# Mutating a nanobody against ribosome-binding factor A

The nanobody covers a patch of ribosome-binding factor A from Opitutaceae where a helix lies beside a β-strand. The helix is acidic at one end, hydrophobic in the middle and rich in arginine at the other end. All structures and outcomes here come from a structural model, so they are plausible predictions that no experiment has checked.

Target sequence: MSNRTIRIAELVQRELGTYLHTKYKQEAVAITVAGVEVAPDLKTGKVFFSIFGDDETVAERFRWLLRKRGELRRELAKHIKIKHSPDWVFQMDEAINRGNRVLDLLDDIDRADRDREKETNE

Starting nanobody: EVQLVESGGGLVQPGGSLRLSCAASGYPIRHYLMGWYRQAPGKGREFVAAILGSRNPFYADSVKGRFTISRDNSKNTVYLQMNSLRAEDTAVYYCAAESTSGGGQEYWGQGTQVTVSS

Predicted complex (target, then binder):
Amino acid sequence: MSNRTIRIAELVQRELGTYLHTKYKQEAVAITVAGVEVAPDLKTGKVFFSIFGDDETVAERFRWLLRKRGELRRELAKHIKIKHSPDWVFQMDEAINRGNRVLDLLDDIDRADRDREKETNE
Amino acid sequence: EVQLVESGGGLVQPGGSLRLSCAASGYPIRHYLMGWYRQAPGKGREFVAAILGSRNPFYADSVKGRFTISRDNSKNTVYLQMNSLRAEDTAVYYCAAESTSGGGQEYWGQGTQVTVSS
């Protein structure tokens, strides 16, 4: 991981967190930007969210984030001076839940294999 | 464009079971937050269950321990196994999909009626 991708990830985390809590104070009160990863080619990235609440709240707030994804990507593009803005995939931060980490990893591997297989057929 | 079709609803006695299916077409469900919602007469649509990329599903407190959401990516289908059904579970059940990437598209099925009555 290059110093450039690390610096971009830190900037995205800070700017996205600030924007959410400034513009969407009440709507984002339970939401934290827990981490950001940027691909080396700067074309894609991942934003990991931590959301406080019961299952219903977490699911509903994550759906809210998904509906805001386009706006958030456009806002980040204003602050991050990259010629081509990364496509940001929103994910939940589940790294702290050790009890389910092995199962999450196995599911991610299976999903990646199926994605590659279907991408080839399409 | 994703299309969602629910099935498996019907009339069931209290304590009984039903399995709902949501068949998706147009795009693989693994790229979506998949969920079940329900709407009883005169009430708003309420969250039931959701599954996202991992095997750690989300459940409303009112259905935990009784309902199980699952998916079969090879059939592009999401399921809701409903056990120990109660009269208050009577509702139209809707399947929903929300993209985790791209432009934030959401899709809904037409709904399937579940009636729990003696």
């Amino acid at each position: 991981m290059s110093n450039r991708t690390i610096r971009i990830a830190e900037l995205v985390q800070r700017e996205l967190g600030t924007y959410l809590h400034t513009k969407y104070k009440q709507e984002a009160v339970a939401i934290t930007v827990a981490g950001v990863e940027v691909a080396p080619d700067l074309k894609t990235g991942k934003v990991f969210f931590s959301i406080f609440g019961d299952d219903e709240t977490v699911a509903e707030r994550f759906r809210w984030l998904l509906r805001k994804r386009g706006e958030l990507r456009r806002e980040l593009a204003k602050h991050i001076k990259i010629k081509h803005s990364p496509d940001w995939v929103f994910q939940m931060d589940e790294a702290i839940n050790r009890g389910n980490r092995v199962l999450d990893l196995l599911d991610d591997i299976d999903r990646a294999d199926r994605d590659r297989e279907k991408e080839t057929n399409e | 464009e994703v299309q969602l079709v629910e099935s498996g609803g019907g009339l069931v006695q209290p304590g009984g079971s039903l399995r709902l299916s949501c068949a998706a077409s147009g795009y693989p469900i693994r790229h979506y937050l998949m969920g079940w919602y329900r709407q009883a007469p005169g009430k708003g649509r309420e969250f039931v269950a959701a599954i996202l990329g991992s095997r750690n599903p989300f459940y409303a407190d009112s259905v935990k321990g009784r309902f199980t959401i699952s998916r079969d990516n090879s059939k592009n289908t999401v399921y809701l196994q409903m056990n120990s059904l109660r009269a208050e579970d009577t509702a139209v059940y809707y399947c929903a999909a929300e993209s985790t990437s791209g432009g934030g598209q959401e899709y809904w099925g037409q709904g399937t009626q579940v009636t729990v009555s003696s």

Numbering runs sequentially along each chain rather than following an antibody scheme. Initially, binder L33, L52, F47 and F58 cover the target's helix and nearby M92. Binder Y37, E98 and E106 engage target R63, binder K64 pairs with target D55, and binder T100 forms a backbone hydrogen bond with target F90. Every mutation is in the binder, and each mutant is compared with the current lead, the best design so far.

## R30->S, E98->R, S99->E and T100->S

Problem: What happens when R30->S in CDR1 accompanies E98->R, S99->E and T100->S in CDR3?

Solution: The combination is predicted to be strongly deleterious, and the model cannot place it reliably. In the lead, E98 forms a salt bridge with target R63, and T100 rests on target L66. Arginine at 98 would face a like charge and serine at 100 offers less surface, though neither mutation is tested alone.

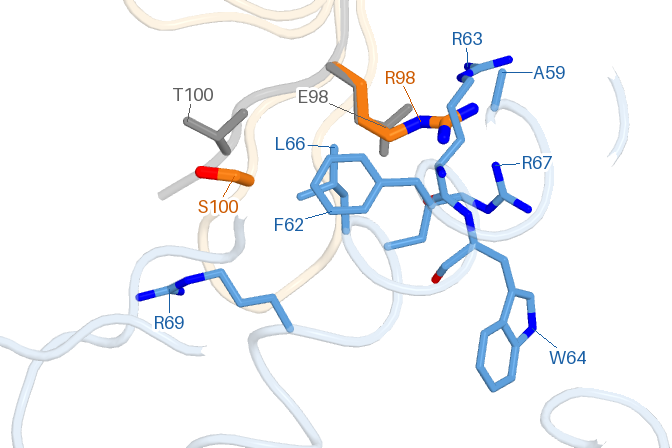
E98->R and T100->S are overlaid on the earlier pose near target R63 and L66, with old side chains gray, new ones orange and target residues blue. Dashes in these pictures mark polar contacts in a single prediction; the text follows the consensus of the predictions, so the two can differ.

## S54->A

Problem: How does the CDR2 mutation S54->A fare?

Solution: It brings a predicted loss and leaves the pose uncertain. S54 has no consistent contact with the target, so the contacts do not explain why removing its hydroxyl matters.

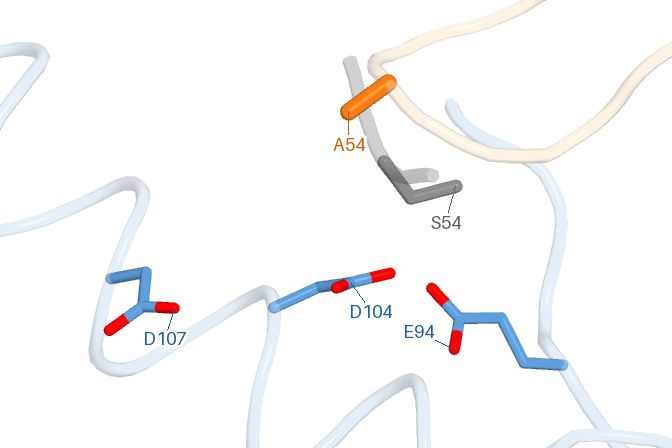
S54->A is shown with target E94, D104 and D107.

## S99->Y

Problem: What does S99->Y do in CDR3?

Solution: A large loss is predicted, with no dependable pose. S99 only grazes target L66, but it sits between two contacting residues, binder E98 and T100. A bulky ring may disturb that stretch of loop.

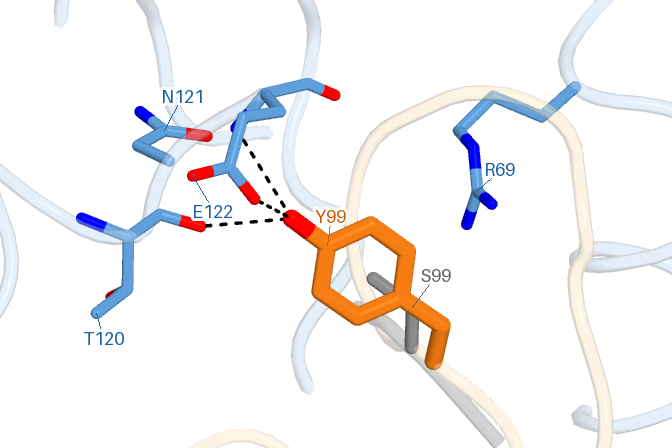
S99->Y is shown with target R69, T120, N121 and E122.

## L33->F and S101->G

Problem: What follows from pairing L33->F in CDR1 with S101->G in CDR3?

Solution: The pair is predicted to be beneficial and becomes the current lead. L33 lay against target R63 and L66, whereas in the shifted pose F33 covers A59, F62 and R63. G101, like the serine, only skims the target's strand, but binder G102 gains a backbone hydrogen bond to target D87. The broader ring, the more flexible loop or both could be responsible.

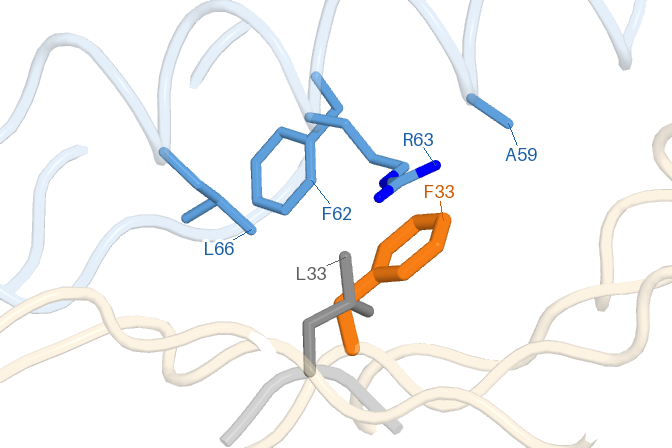
L33->F is shown with target A59, F62, R63 and L66.

## L52->I

Problem: Does the branching of a CDR2 side chain matter in L52->I?

Solution: This mutation gives a predicted gain and is carried forward. Both residues nestle against target F62 and M92, and isoleucine may fit that hydrophobic patch better. However, the pose moves, binder T100 loses its contacts with target L66 and F90, and binder G102 loses its hydrogen bond to target R69. The contacts alone do not account for the gain.

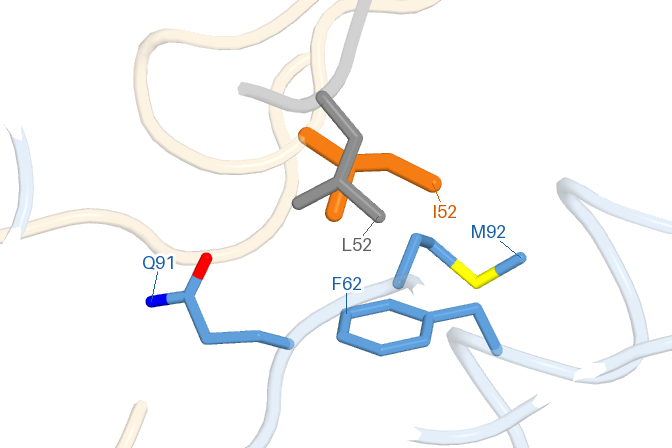
L52->I is shown with target F62, Q91 and M92.

## F33->Y, I52->L, R55->Y and N56->D

Problem: How does F33->Y in CDR1 combine with I52->L, R55->Y and N56->D in CDR2?

Solution: This mutant is predicted to be deleterious. Although the pose shifts, Y33 and L52 keep their predecessors' partners. R55 only brushed target D104, while Y55 leans on target M92, and position 56 makes no lasting contact either way. Undoing the favorable isoleucine may contribute, but the mutations cannot be separated.

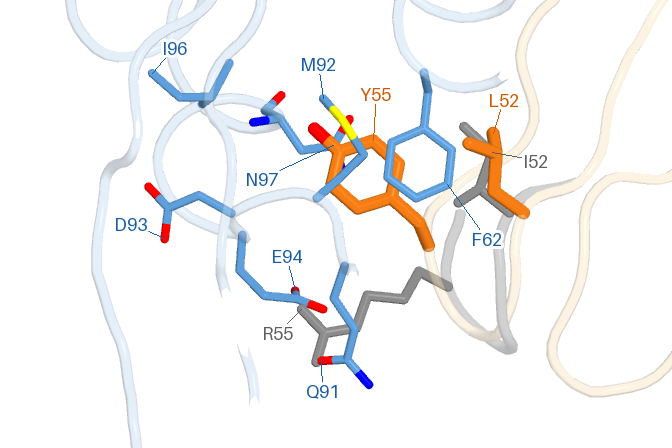
R55->Y and I52->L are shown with target F62, M92, E94 and I96.

## R30->Y and E98->D

Problem: What is the effect of R30->Y in CDR1 with E98->D in CDR3?

Solution: The model predicts a loss. Neither residue at 30 holds onto the target. In the lead, E98 forms salt bridges with target R63 and R67. In the altered pose, D98 keeps R63 and its contact with L66 but loses R67, perhaps because aspartate is shorter. A contribution from Y30 cannot be excluded.

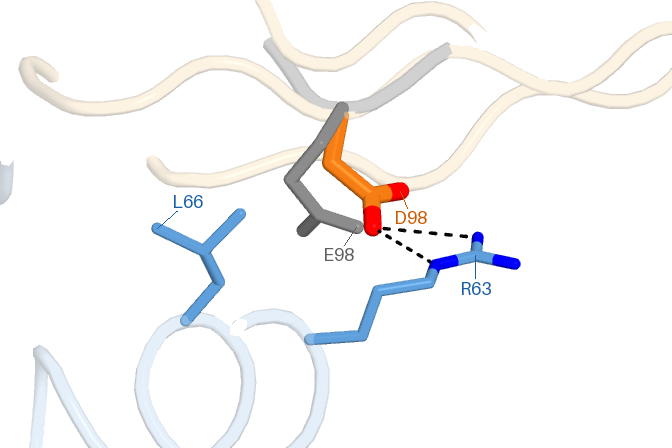
E98->D is shown near target R63 and L66, with the old binder overlaid on the new pose.

## H31->D, S54->A, R55->G and E98->Q

Problem: What comes of H31->D in CDR1, S54->A and R55->G in CDR2, and E98->Q in CDR3?

Solution: Together they are predicted to be beneficial, and all enter the current lead. Q98 replaces the glutamate's salt bridges with hydrogen bonds to the side chain and backbone of target R63, as an amide can both accept and donate. The pose shifts, and binder T100 settles on target F62 and L66, regaining its backbone bond to F90 while losing one to R69.

The small A54 and G55 lightly touch target I96 and N97, and D31 makes no stable contact. No single mutation can take the credit. S54->A was unfavorable alone in the starting design, so its effect may depend on context.

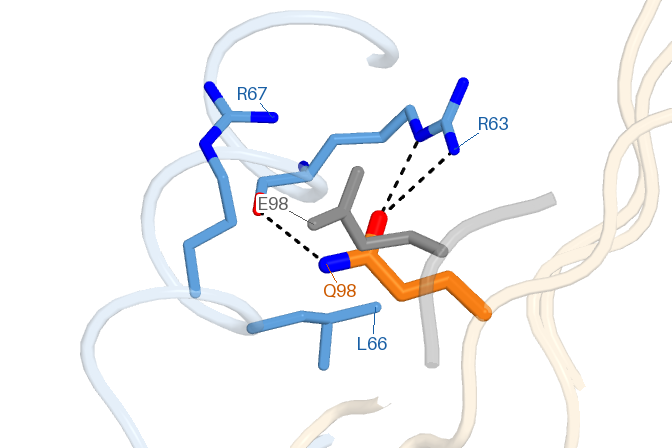
E98->Q is shown with target R63, L66 and R67.

## G101->P

Problem: How does CDR3 respond to G101->P?

Solution: Proline here is predicted to be strongly deleterious, leaving no reliable pose. G101 skims target R69, D87, W88 and V89, between binder residues that hydrogen-bond through their backbones. Proline restricts the backbone and may prevent the shape those bonds need.

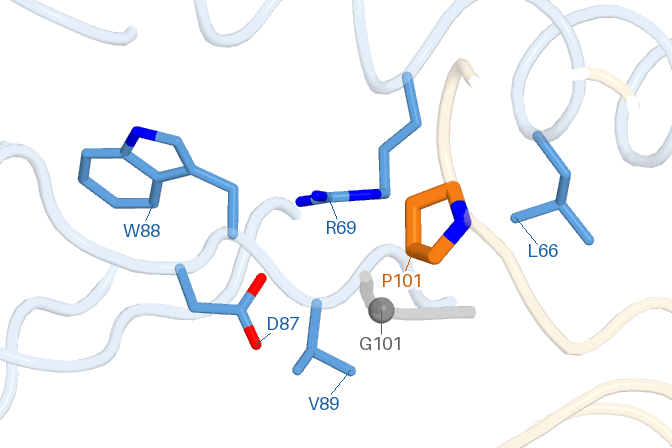
G101->P is overlaid on the earlier pose near target R69, D87, W88 and V89.

## N56->R

Problem: What does N56->R change in CDR2?

Solution: The result is a predicted gain, and this mutant takes over as the current lead. N56 makes a backbone hydrogen bond with target E94. R56 keeps it, lies along E94 and adds a salt bridge to target D55. A long, positive side chain appears well matched to this acidic region.

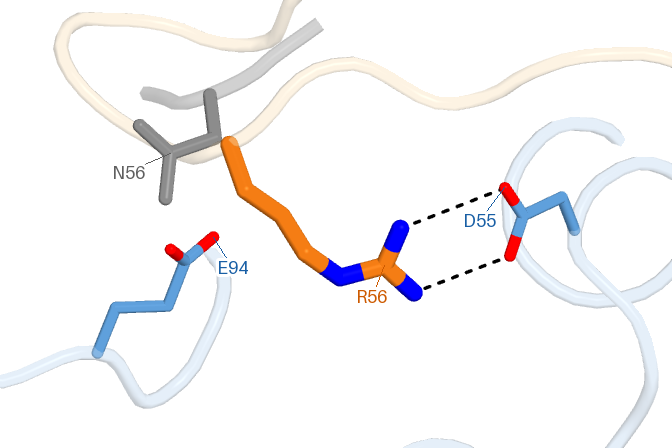
N56->R is shown with target D55 and E94.

## R56->G

Problem: What happens when R56->G removes that side chain?

Solution: A large predicted loss follows. The salt bridge to target D55 and the hydrogen bond to E94 disappear, leaving only a glancing contact with E94. Binder G102 also loses its bond to target D87, and added packing of binder K64 on target D55 does not compensate. Glycine may loosen the loop as well as removing the charge.

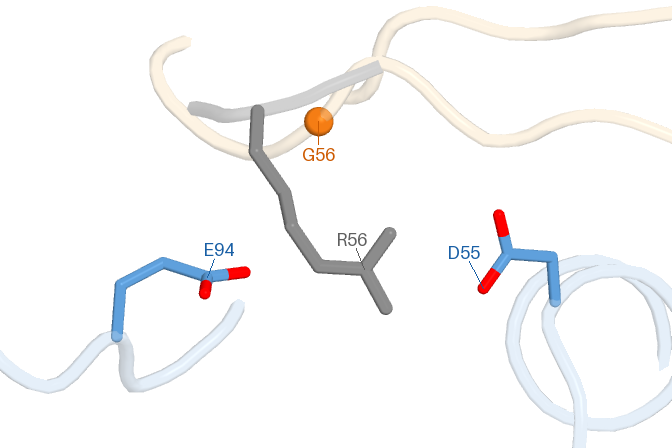
R56->G is shown with target D55 and E94.

## R56->Y and Y59->R

Problem: How do R56->Y and Y59->R fare together in CDR2?

Solution: The pair is predicted to be deleterious. As the pose changes, Y56 gives up target D55 and E94 for contact with target R101. R59 keeps the tyrosine's backbone bond to target D55 and adds a salt bridge to target D108, while binder G102 loses target D87. The new charge pair apparently does not replace what R56 supplied.

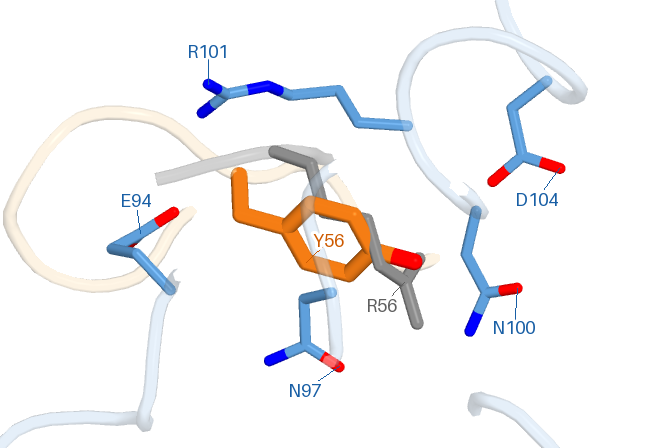
R56->Y is shown near target E94, N97 and R101, with the old binder overlaid on the new pose.

## F33->H, G55->F, A97->V and G103->T

Problem: What results from F33->H, G55->F, A97->V and G103->T, spread across the CDRs?

Solution: This mutant is predicted to be strongly deleterious, and its placement is unresolved. Histidine makes position 33 more polar where phenylalanine covered target A59 and R63. The other mutations enlarge small residues that lie close to target I96, R63 and R69, respectively. Crowding or poorer packing is plausible, but no cause is isolated.

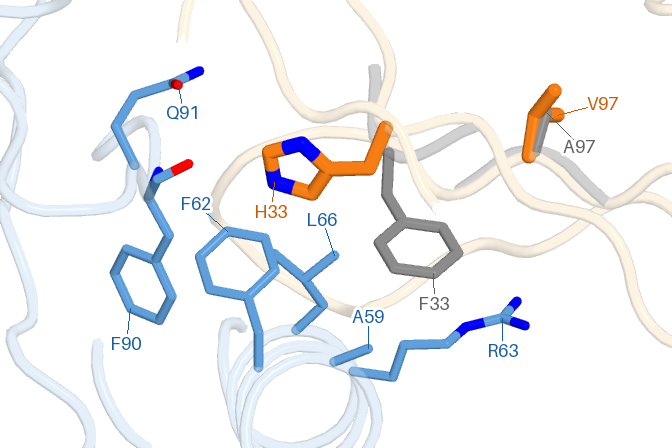
F33->H and A97->V are overlaid on the earlier pose near target A59, F62, R63 and L66.

## A50->Y, I52->Y, R56->H and G101->N

Problem: What do A50->Y, I52->Y and R56->H in CDR2 do alongside G101->N in CDR3?

Solution: The predicted loss is large. The pose shifts, and positions that had only light contacts gain firmer ones: Y50 hydrogen-bonds to target R63, and N101 engages target R69 and V89. However, Y52 leaves target F62 and M92 for Q91, H56 holds neither D55 nor E94, and binder Q98 loses its bond to target R63. The new contacts seem to displace more useful ones.

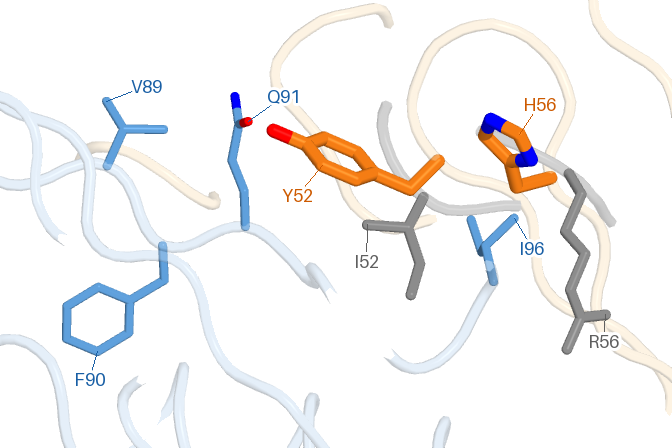
I52->Y and R56->H are shown near target V89, F90, Q91 and I96, with the old binder overlaid on the new pose.

## G102->F

Problem: What does an aromatic ring do to CDR3 in G102->F?

Solution: The mutation is predicted to be neutral, so the current lead stays. G102 makes backbone hydrogen bonds to target R69 and D87. F102 instead rests against D87, while binder G101 takes over the bond to R69. The exchange seems roughly even.

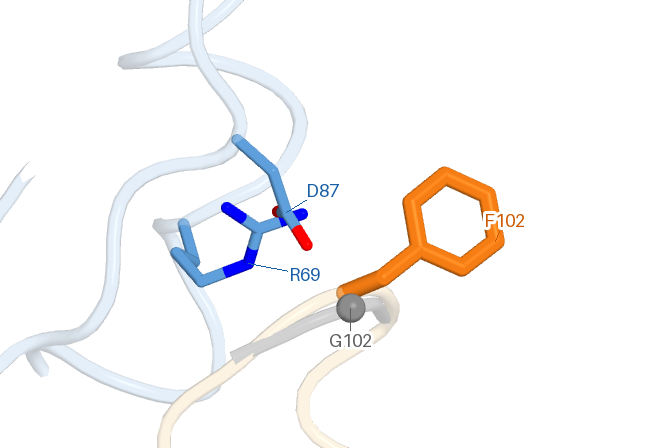
G102->F is shown with target R69 and D87.

## G102->P

Problem: How does G102->P fare at the same position?

Solution: Neither a gain nor a loss is predicted, and the lead is unchanged. P102 also trades the glycine's hydrogen bonds for packing on target D87, and binder G101 again picks up target R69. That handover may explain why proline is tolerated at 102, unlike at 101.

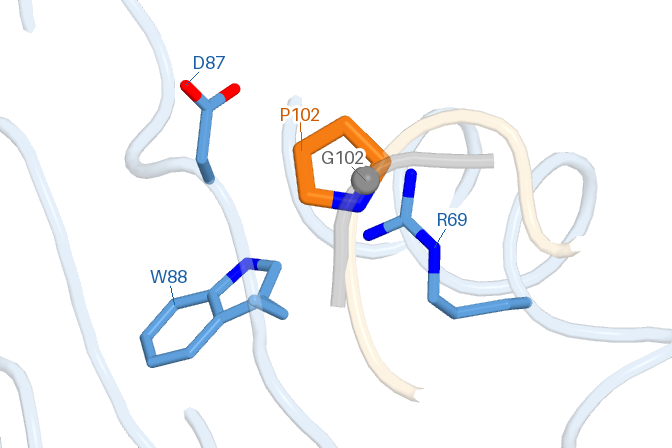
G102->P is shown with target R69, D87 and W88.

## D31->I and G53->T

Problem: What follows from D31->I in CDR1 with G53->T in CDR2?

Solution: The pair is predicted to be strongly deleterious and yields no trustworthy pose. D31 only brushes target Q91 and G53 has no regular partner, so lost contacts explain little. These β-branched replacements may distort the loops.

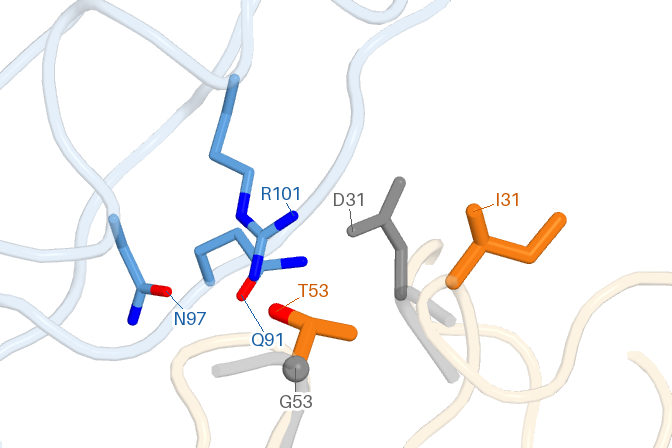
D31->I and G53->T are overlaid on the earlier pose near target Q91, N97 and R101.

## What this target wants from a binder

The best design carries H31->D, L33->F, L52->I, S54->A, R55->G, N56->R, E98->Q and S101->G. It is predicted to be far better than the start, and its interface is modelled with confidence.

Final nanobody: EVQLVESGGGLVQPGGSLRLSCAASGYPIRDYFMGWYRQAPGKGREFVAAIIGAGRPFYADSVKGRFTISRDNSKNTVYLQMNSLRAEDTAVYYCAAQSTGGGGQEYWGQGTQVTVSS

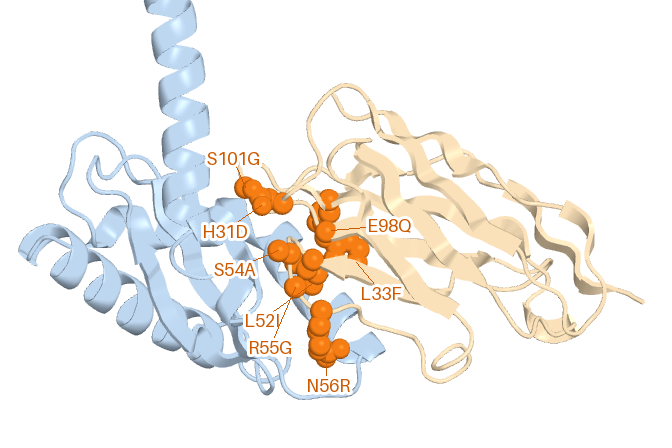
The final complex shows the target in pale blue and the binder in pale orange, with side chains that differ from the start as orange spheres.

The predictions favor hydrophobic cover for the middle of the target's helix: binder F33 on A59 and R63, and binder I52 on F62 and M92. Binder F47 and F58 extend that cover, though neither is varied here. At the acidic end, a long positive residue is favored at binder position 56, where arginine engages target D55 and E94. Binder Y59 and K64 also hold target D55.

At the basic end, target R63 takes polar partners in binder Y37, Q98 and E106, so position 98 need not be charged. Binder T100 rests on target F62 and L66 and pairs with the backbone of F90. Glycine suits binder position 101, while 102 tolerates phenylalanine or proline.

The predictions argue against tyrosine at binder position 99, proline at 101 and glycine at 56. With less certainty, because they appear only in combinations, they also disfavor arginine or aspartate at 98, tyrosines at 50 and 52, and larger residues at 53, 55, 97 and 103.